# Reading a minibinder's interface with a tarantula protein

The target is the translationally-controlled tumor protein homolog from Grammostola rosea: MIIFKDMITGDEMFTDSSKYKVVDDCILEVECRHVTRRMGDIQLEGANPSQEEADEGTDEVTESGLDLVLNQRLVETGFSKSDYKNYLKTYTKALQDKWKEVGMSDSQMAEAKTKFTEAVKKVLPKVGDLQFFMGESSNPDGLVALLEYRENSDGTETPVMMFFKHGLEEEKV

The starting design is a minibinder of 67 residues: QYYSEEEYERFRELFGDAYLEFRRRGDRRGLNDLFFAVMSAQGYTRKEILSMFFPFLLFIRYVEENQ

This is the structural model for those sequences.
């Protein structure tokens, strides 16, 4: 099992139990599933959204949302395009400092900076249509994951969570 | 720091010390709930509230670093 952690905060962002792919060596795209579960459990999505799951008269608590968000306790935030650009400026500096700290060579850091810049160029034009998630610690120095709903050929949508590859570290367990 | 002192003063005025107890316990969900409740009472929409959450976290850090 591989755990993908925020290399700055150590937050667990997702695992290889989710379907993911690497795009252009700069972004990990993770497919999410909508689930409904009792608190403390996870249930695969398979139910229509009950309109009212009105558990009227019961004291059980249920939760619904994306499996990545529930499993990793990700925390939603938001950004204007301007605020997101300001966040990226600060994050880029912190990331480069972290790459040095973990012992990346000058050539490894140059390549990582190039790939990270490519990732930013892909996401920045669409930030007005994205949702934003922090790791469980809510540490503002960390990686902010990006959620996009992508339209399928049948008119439904697939939630895809995007992570900057060069902001993650892998832990094999 | 990329938010102004004026923005931080608004958070100080709205929240006072109310968030400190959640911070001391490490109750991040309670802190999120407090933030959303206070901002909703001011009449902000969900989208507006979300966009102000990151600045709120930076405000808390700023206060903690200057105590």
């Amino acid at each position: 099992m591989i755990i993908f952690k925020d290399m700055i905060t150590g937050d667990e962002m997702f695992t290889d139990s989710s379907k993911y792919k690497v795009v252009d060596d700069c972004i990990l795209e993770v497919e999410c599933r909508h689930v409904t579960r009792r608190m403390g459990d996870i249930q695969l999505e398979g139910a229509n959204p009950s309109q009212e799951e009105a558990d009227e008269g019961t004291d059980e608590v249920t939760e619904s949302g994306l499996d990545l968000v529930l499993n990793q306790r990700l925390v939603e935030t938001g950004f204007s395009k301007s605020d997101y650009k300001n966040y990226l400026k600060t994050y880029t500096k912190a990331l480069q400092d972290k790459w040095k700290e973990v012992g990346m060579s000058d050539s490894q850091m140059a390549e990582a900076k190039t790939k990270f810049t490519e990732a930013v160029k892909k996401v920045l034009p669409k930030v007005g249509d994205l949702q934003f998630f922090m790791g469980e610690s809510s540490n503002p120095d960390g990686l902010v994951a990006l959620l996009e709903y992508r339209e399928n050929s049948d008119g439904t949508e697939t939630p895809v969570m995007m992570f900057f590859k060069h902001g993650l570290e892998e832990e094999k367990v | 720091q990329y938010y102004s002192e004026e923005e931080y003063e608004r958070f100080r005025e709205l929240f006072g010390d109310a968030y400190l107890e959640f911070r001391r316990r490490g109750d991040r969900r309670g802190l999120n709930d407090l933030f959303f409740a206070v901002m909703s009472a001011q009449g902000y929409t969900r989208k507006e509230i979300l966009s102000m959450f990151f600045p709120f976290l930076l405000f808390i850090r700023y206060v903690e670093e200057n105590q």

The site combines the target's strand residues Val75, Glu76, Thr77 and Met134, a helix bearing Asp83, Asn86, Tyr87 and Thr90, and loops that include Gly78 to Ser80 and Glu136 to Asp141. All structures and binding outcomes described here come from computation, and none has been measured.

The binder's fourth helix supplies most of the starting interface, with Leu50, Phe53, Phe54, Leu57 and Leu58 forming a hydrophobic face. On either side, its Arg46 and Arg61 make salt bridges to the target's Glu76 and Asp141, respectively. The binder's third helix and N-terminal loop also reach the site.

## The fourth helix and the N-terminal loop

Trial 1 makes the replacement Leu50→Thr in the fourth helix, and the design is expected to be a weaker binder than the start. Threonine still rests against the target's Glu76 and Thr77, and its backbone keeps the hydrogen bonds to target Thr77 and Gly78. The smaller, more polar side chain may cover this strand less well. Elsewhere, binder Arg46 loses its salt bridge, while binder Arg28 gains one to target Glu136. Leucine stays.

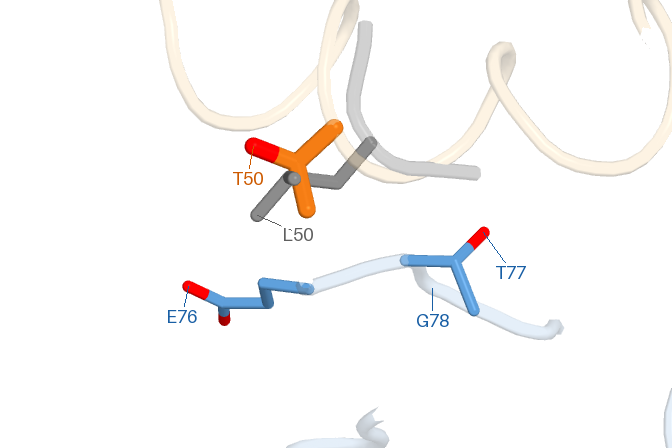
Leu50→Thr, with the old side chain in gray, the new one in orange and the target's Glu76, Thr77 and Gly78 in blue. Here and below, any dashes link polar atoms that lie close in one sampled model; the text counts only contacts that most of the models share.

In trial 2, the neighbouring replacement Ser51→Asn is predicted to be advantageous. Serine only grazes the target's Gly78, whereas asparagine lies against both Gly78 and Phe79 and hydrogen-bonds to the Phe79 backbone. The longer amide probably reaches a polar main-chain group that the hydroxyl cannot. This design becomes the running best.

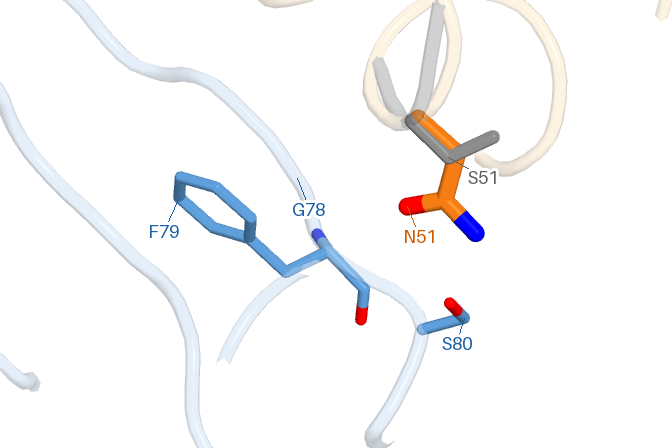
Ser51→Asn beside the target's Gly78, Phe79 and Ser80.

With Tyr2→Asn in the N-terminal loop, the design in trial 3 is less likely to bind, by the model. Tyrosine leans on the target's Asn86, while asparagine finds no lasting partner. The lost ring contact is a possible cause, though this comparison alone cannot establish it. Tyrosine is retained.

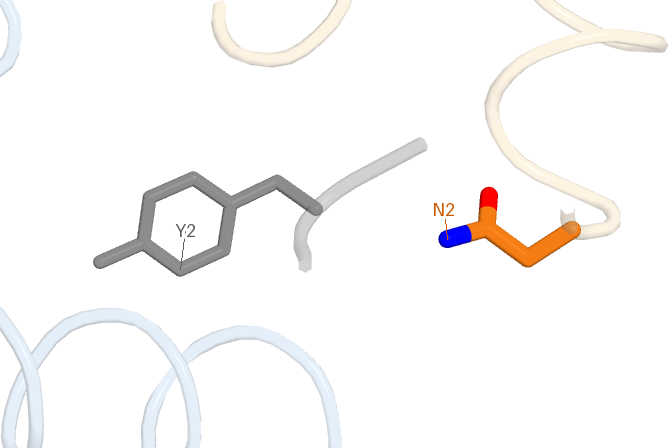
Tyr2→Asn, with the old binder superimposed on the new pose and no target residue near enough to draw.

Trial 4 tests Asn51→His, which is predicted to be tolerated, without a gain. Histidine preserves the contacts with target Gly78 and Phe79, including the hydrogen bond, so either polar side chain seems able to span the gap. The pose shifts, and binder Gln1 and Tyr3 gain hydrogen bonds to the target's helix. The running best keeps Asn51.

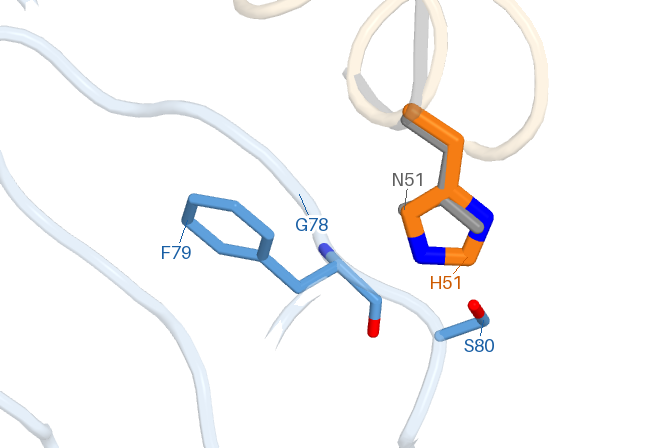
Asn51→His with target residues Gly78, Phe79 and Ser80.

Tyr2→Phe, in trial 5, leaves the design about as likely to bind, by the model. The ring still meets the target's Asn86 and now also touches its Phe79 and Asp83. The hydroxyl appears dispensable, but the broader contact brings no clear benefit, and the replacement is not carried forward.

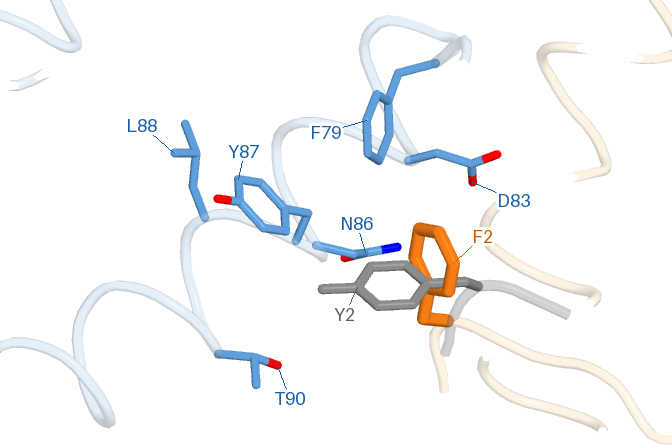
Tyr2→Phe among target residues including Phe79, Asp83, Asn86 and Thr90.

In trial 6, Gln1→Asn is predicted to be neutral. Neither amide holds a steady contact with the target, which is unsurprising at a chain end that is probably mobile. The running best is unchanged.

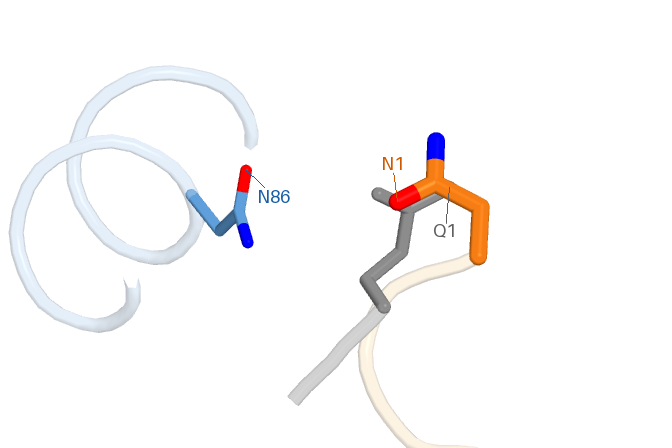
Gln1→Asn near the target's Asn86.

Trial 7 introduces Asn51→Gly, and a weaker binder is expected. Glycine gives up the packing and hydrogen bond with target Phe79 and only brushes Gly78, much as serine does. It may also loosen the helix, but the simplest reading of all four residues tried here is that reaching the target's Phe79 matters. Asparagine stays.

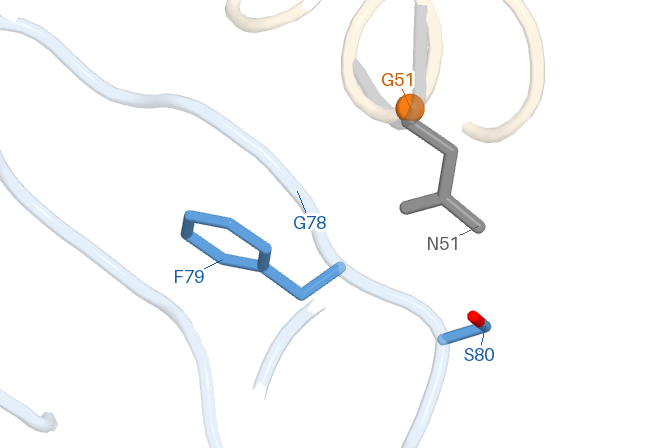
Asn51→Gly alongside the target's Gly78, Phe79 and Ser80.

Phe54→Leu, a turn further along the helix, is predicted to be damaging in trial 8. Phenylalanine nestles among the target's Phe79, Tyr87, Met134 and Pro140, while leucine reaches only Phe79 and Pro140. Both side chains are hydrophobic, so this pocket probably needs the ring's size and shape as well. The running best keeps Phe54.

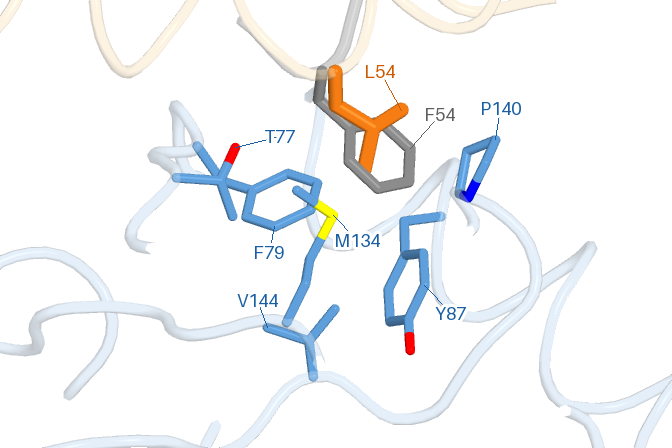
Phe54→Leu amid target residues including Phe79, Tyr87, Met134 and Pro140.

Trial 9 makes Tyr2→Ser, and the design is expected to bind about as well as the running best. Like asparagine at this position, serine loses touch with target Asn86, so that loss alone cannot explain trial 3. New contacts elsewhere, with the target's Gly46, Pro49 and Ser50, might compensate, but the difference remains unresolved. Tyrosine stays.

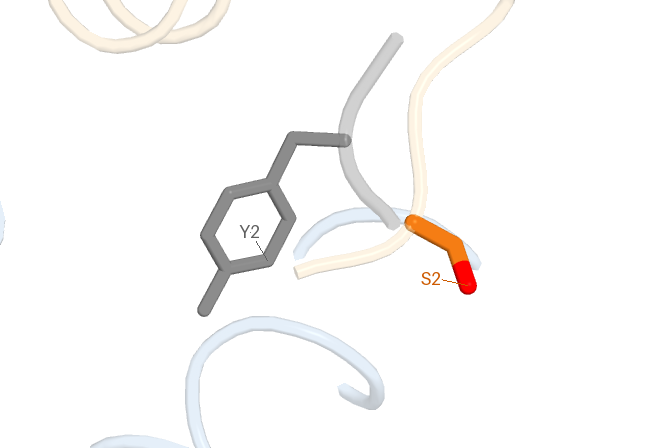
Tyr2→Ser, with the old binder overlaid on the new pose and no target residue within drawing range.

In trial 10, Arg61→Asn in the fourth helix is predicted to be tolerated, with no improvement. The salt bridge to target Asp141 gives way to contact with target Pro140. The pose also shifts, and binder Arg28 gains hydrogen bonding to target Ser138. The charge pair therefore seems dispensable, at least when the binder can resettle. Arg61 remains in the running best.

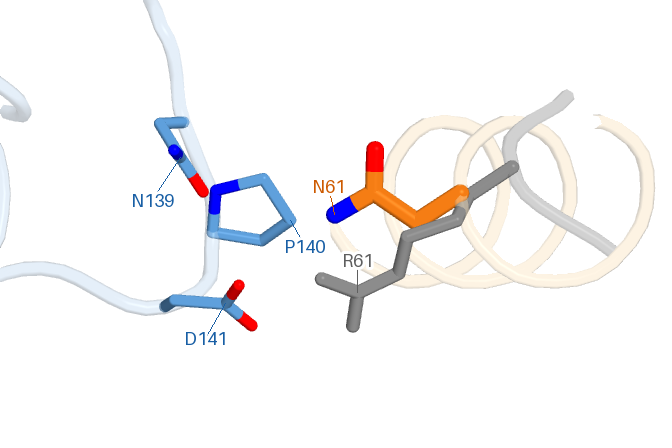
Arg61→Asn beside the target's Asn139, Pro140 and Asp141.

## The middle helices and the target's strand and loops

Trial 11 places Asp33→Arg in the third helix, making the design slightly more likely to bind, by the model. Aspartate has no persistent partner, and arginine only skims the target's Ala47. Elsewhere, binder Asn32 gains a hydrogen bond to target Ser138 and binder Phe53 meets target Thr77, although binder Arg29 approaches the like charge of target Arg73. Removing a negative charge near the target's Glu45 may help. This becomes the running best.

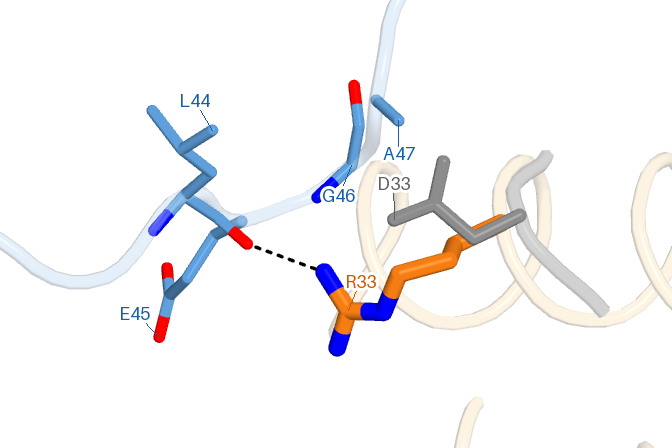
Asp33→Arg with the target's Leu44, Glu45, Gly46 and Ala47.

Phe22→Tyr in the second helix is predicted to be neutral in trial 12. Neither ring engages the target, so the added hydroxyl apparently has nothing to offer across the interface. It is not carried forward.

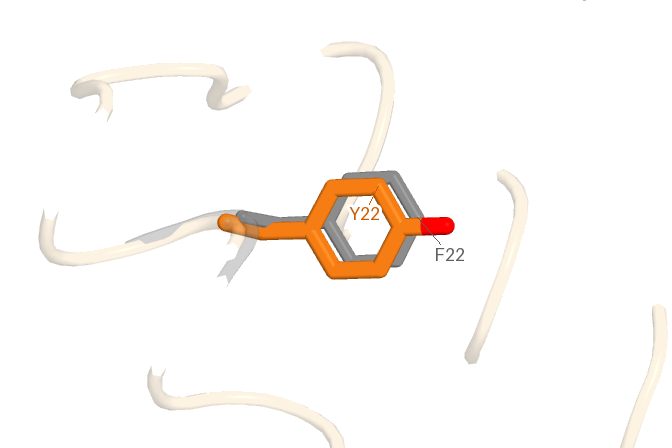
Phe22→Tyr, with no target residue close enough to show.

After Arg33→Ala in trial 13, the design is expected to be about as strong a binder as before. The faint contact with target Ala47 disappears. Since alanine does about as well as arginine, the small gain in trial 11 may owe more to removing aspartate than to adding a positive charge. The running best retains Arg33.

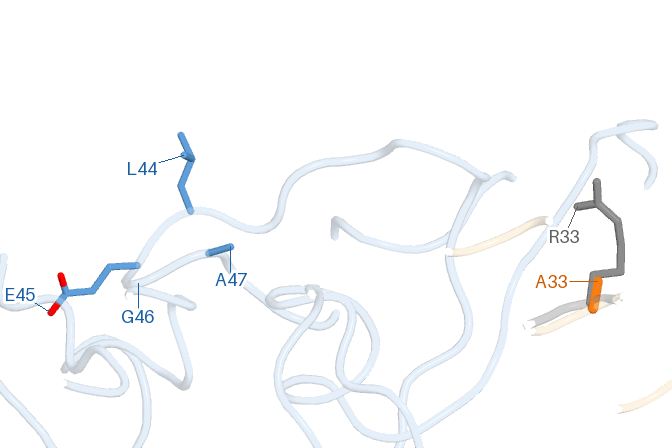
Arg33→Ala near the target's Leu44 to Ala47.

Trial 14 returns to the fourth helix with Leu50→Phe, which is predicted to be tolerated but no better. The ring keeps leucine's contacts with target Glu76 and Thr77 and adds Pro49, and the backbone hydrogen bonds persist. Binder Arg46 loses its salt bridge here too, so that loss is unlikely to explain the threonine result by itself. A preference for hydrophobic bulk fits both replacements better. Leucine stays.

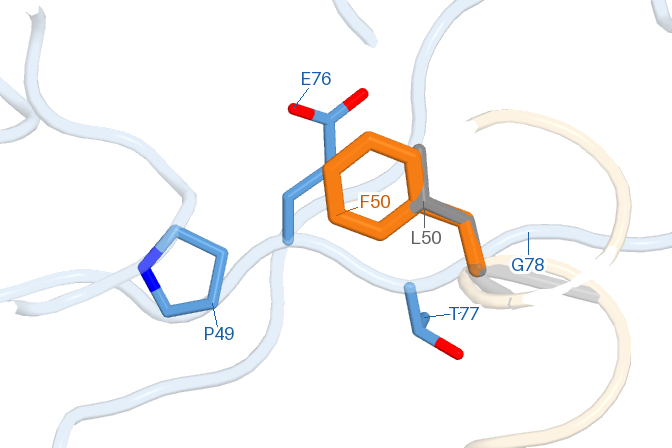
Leu50→Phe with the target's Pro49, Glu76, Thr77 and Gly78.

In trial 15, Asn32→Tyr in the third helix is expected to give a slightly stronger binder. Asparagine's hydrogen bond to target Ser138 is exchanged for packing against target Val75 and a hydrogen bond to the backbone of Glu76. Tyrosine plausibly suits this strand because it combines a nonpolar ring with a polar tip. The design becomes the running best.

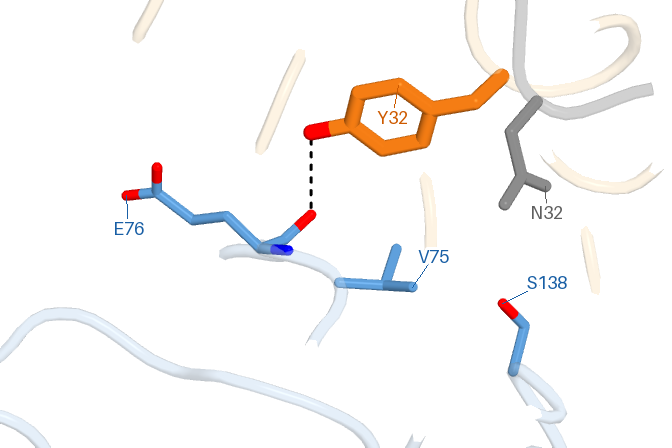
Asn32→Tyr with the target's Val75, Glu76 and Ser138.

Gly30→Ala, in the same helix, is predicted to be slightly damaging in trial 16. Alanine makes glancing contact with target Gly46, where glycine has no steady partner. Meanwhile binder Tyr2 engages target Asn86 and Thr90, and binder Tyr3 leaves target Asp83. These contacts do not clearly explain the small setback. Glycine is kept.

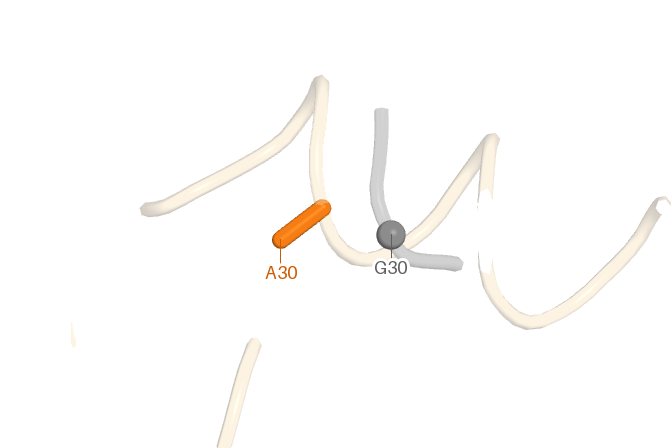
Gly30→Ala, with no target residue near enough to be drawn.

## The whole interface

The overall best design comes from trial 15 and carries Asn32→Tyr, Asp33→Arg and Ser51→Asn: QYYSEEEYERFRELFGDAYLEFRRRGDRRGLYRLFFAVMSAQGYTRKEILNMFFPFLLFIRYVEENQ

By the model, it is far more likely to bind than the starting design, and its interface is predicted with confidence.

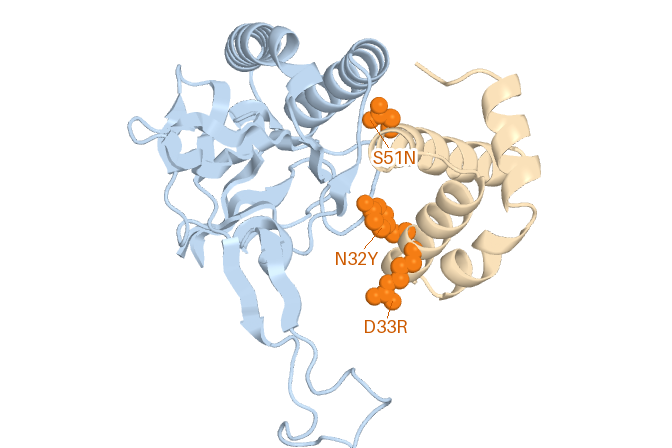
The final complex, with the target in pale blue, the binder in pale orange and the side chains that differ from the start as orange spheres.

The predictions favor a hydrophobic helical face with polar groups that reach the target's backbone. Binder position 54 prefers an aromatic ring among the target's Phe79, Tyr87, Met134 and Pro140, and position 50 a bulky nonpolar residue, leucine or phenylalanine. The binder's Phe53, Leu57 and Leu58 complete this face, though no trial tests them.

Beside that face, the predictions favor asparagine or histidine at binder position 51, bonding to the backbone of target Phe79. More modestly, they favor tyrosine at 32, bonding to the backbone of target Glu76, and a non-acidic residue at 33. Individual salt bridges appear less important.

The binder residues to avoid, by the model, are threonine at 50, serine or glycine at 51 and leucine at 54, along with asparagine at 2 and, mildly, alanine at 30, whose costs the contacts leave unexplained.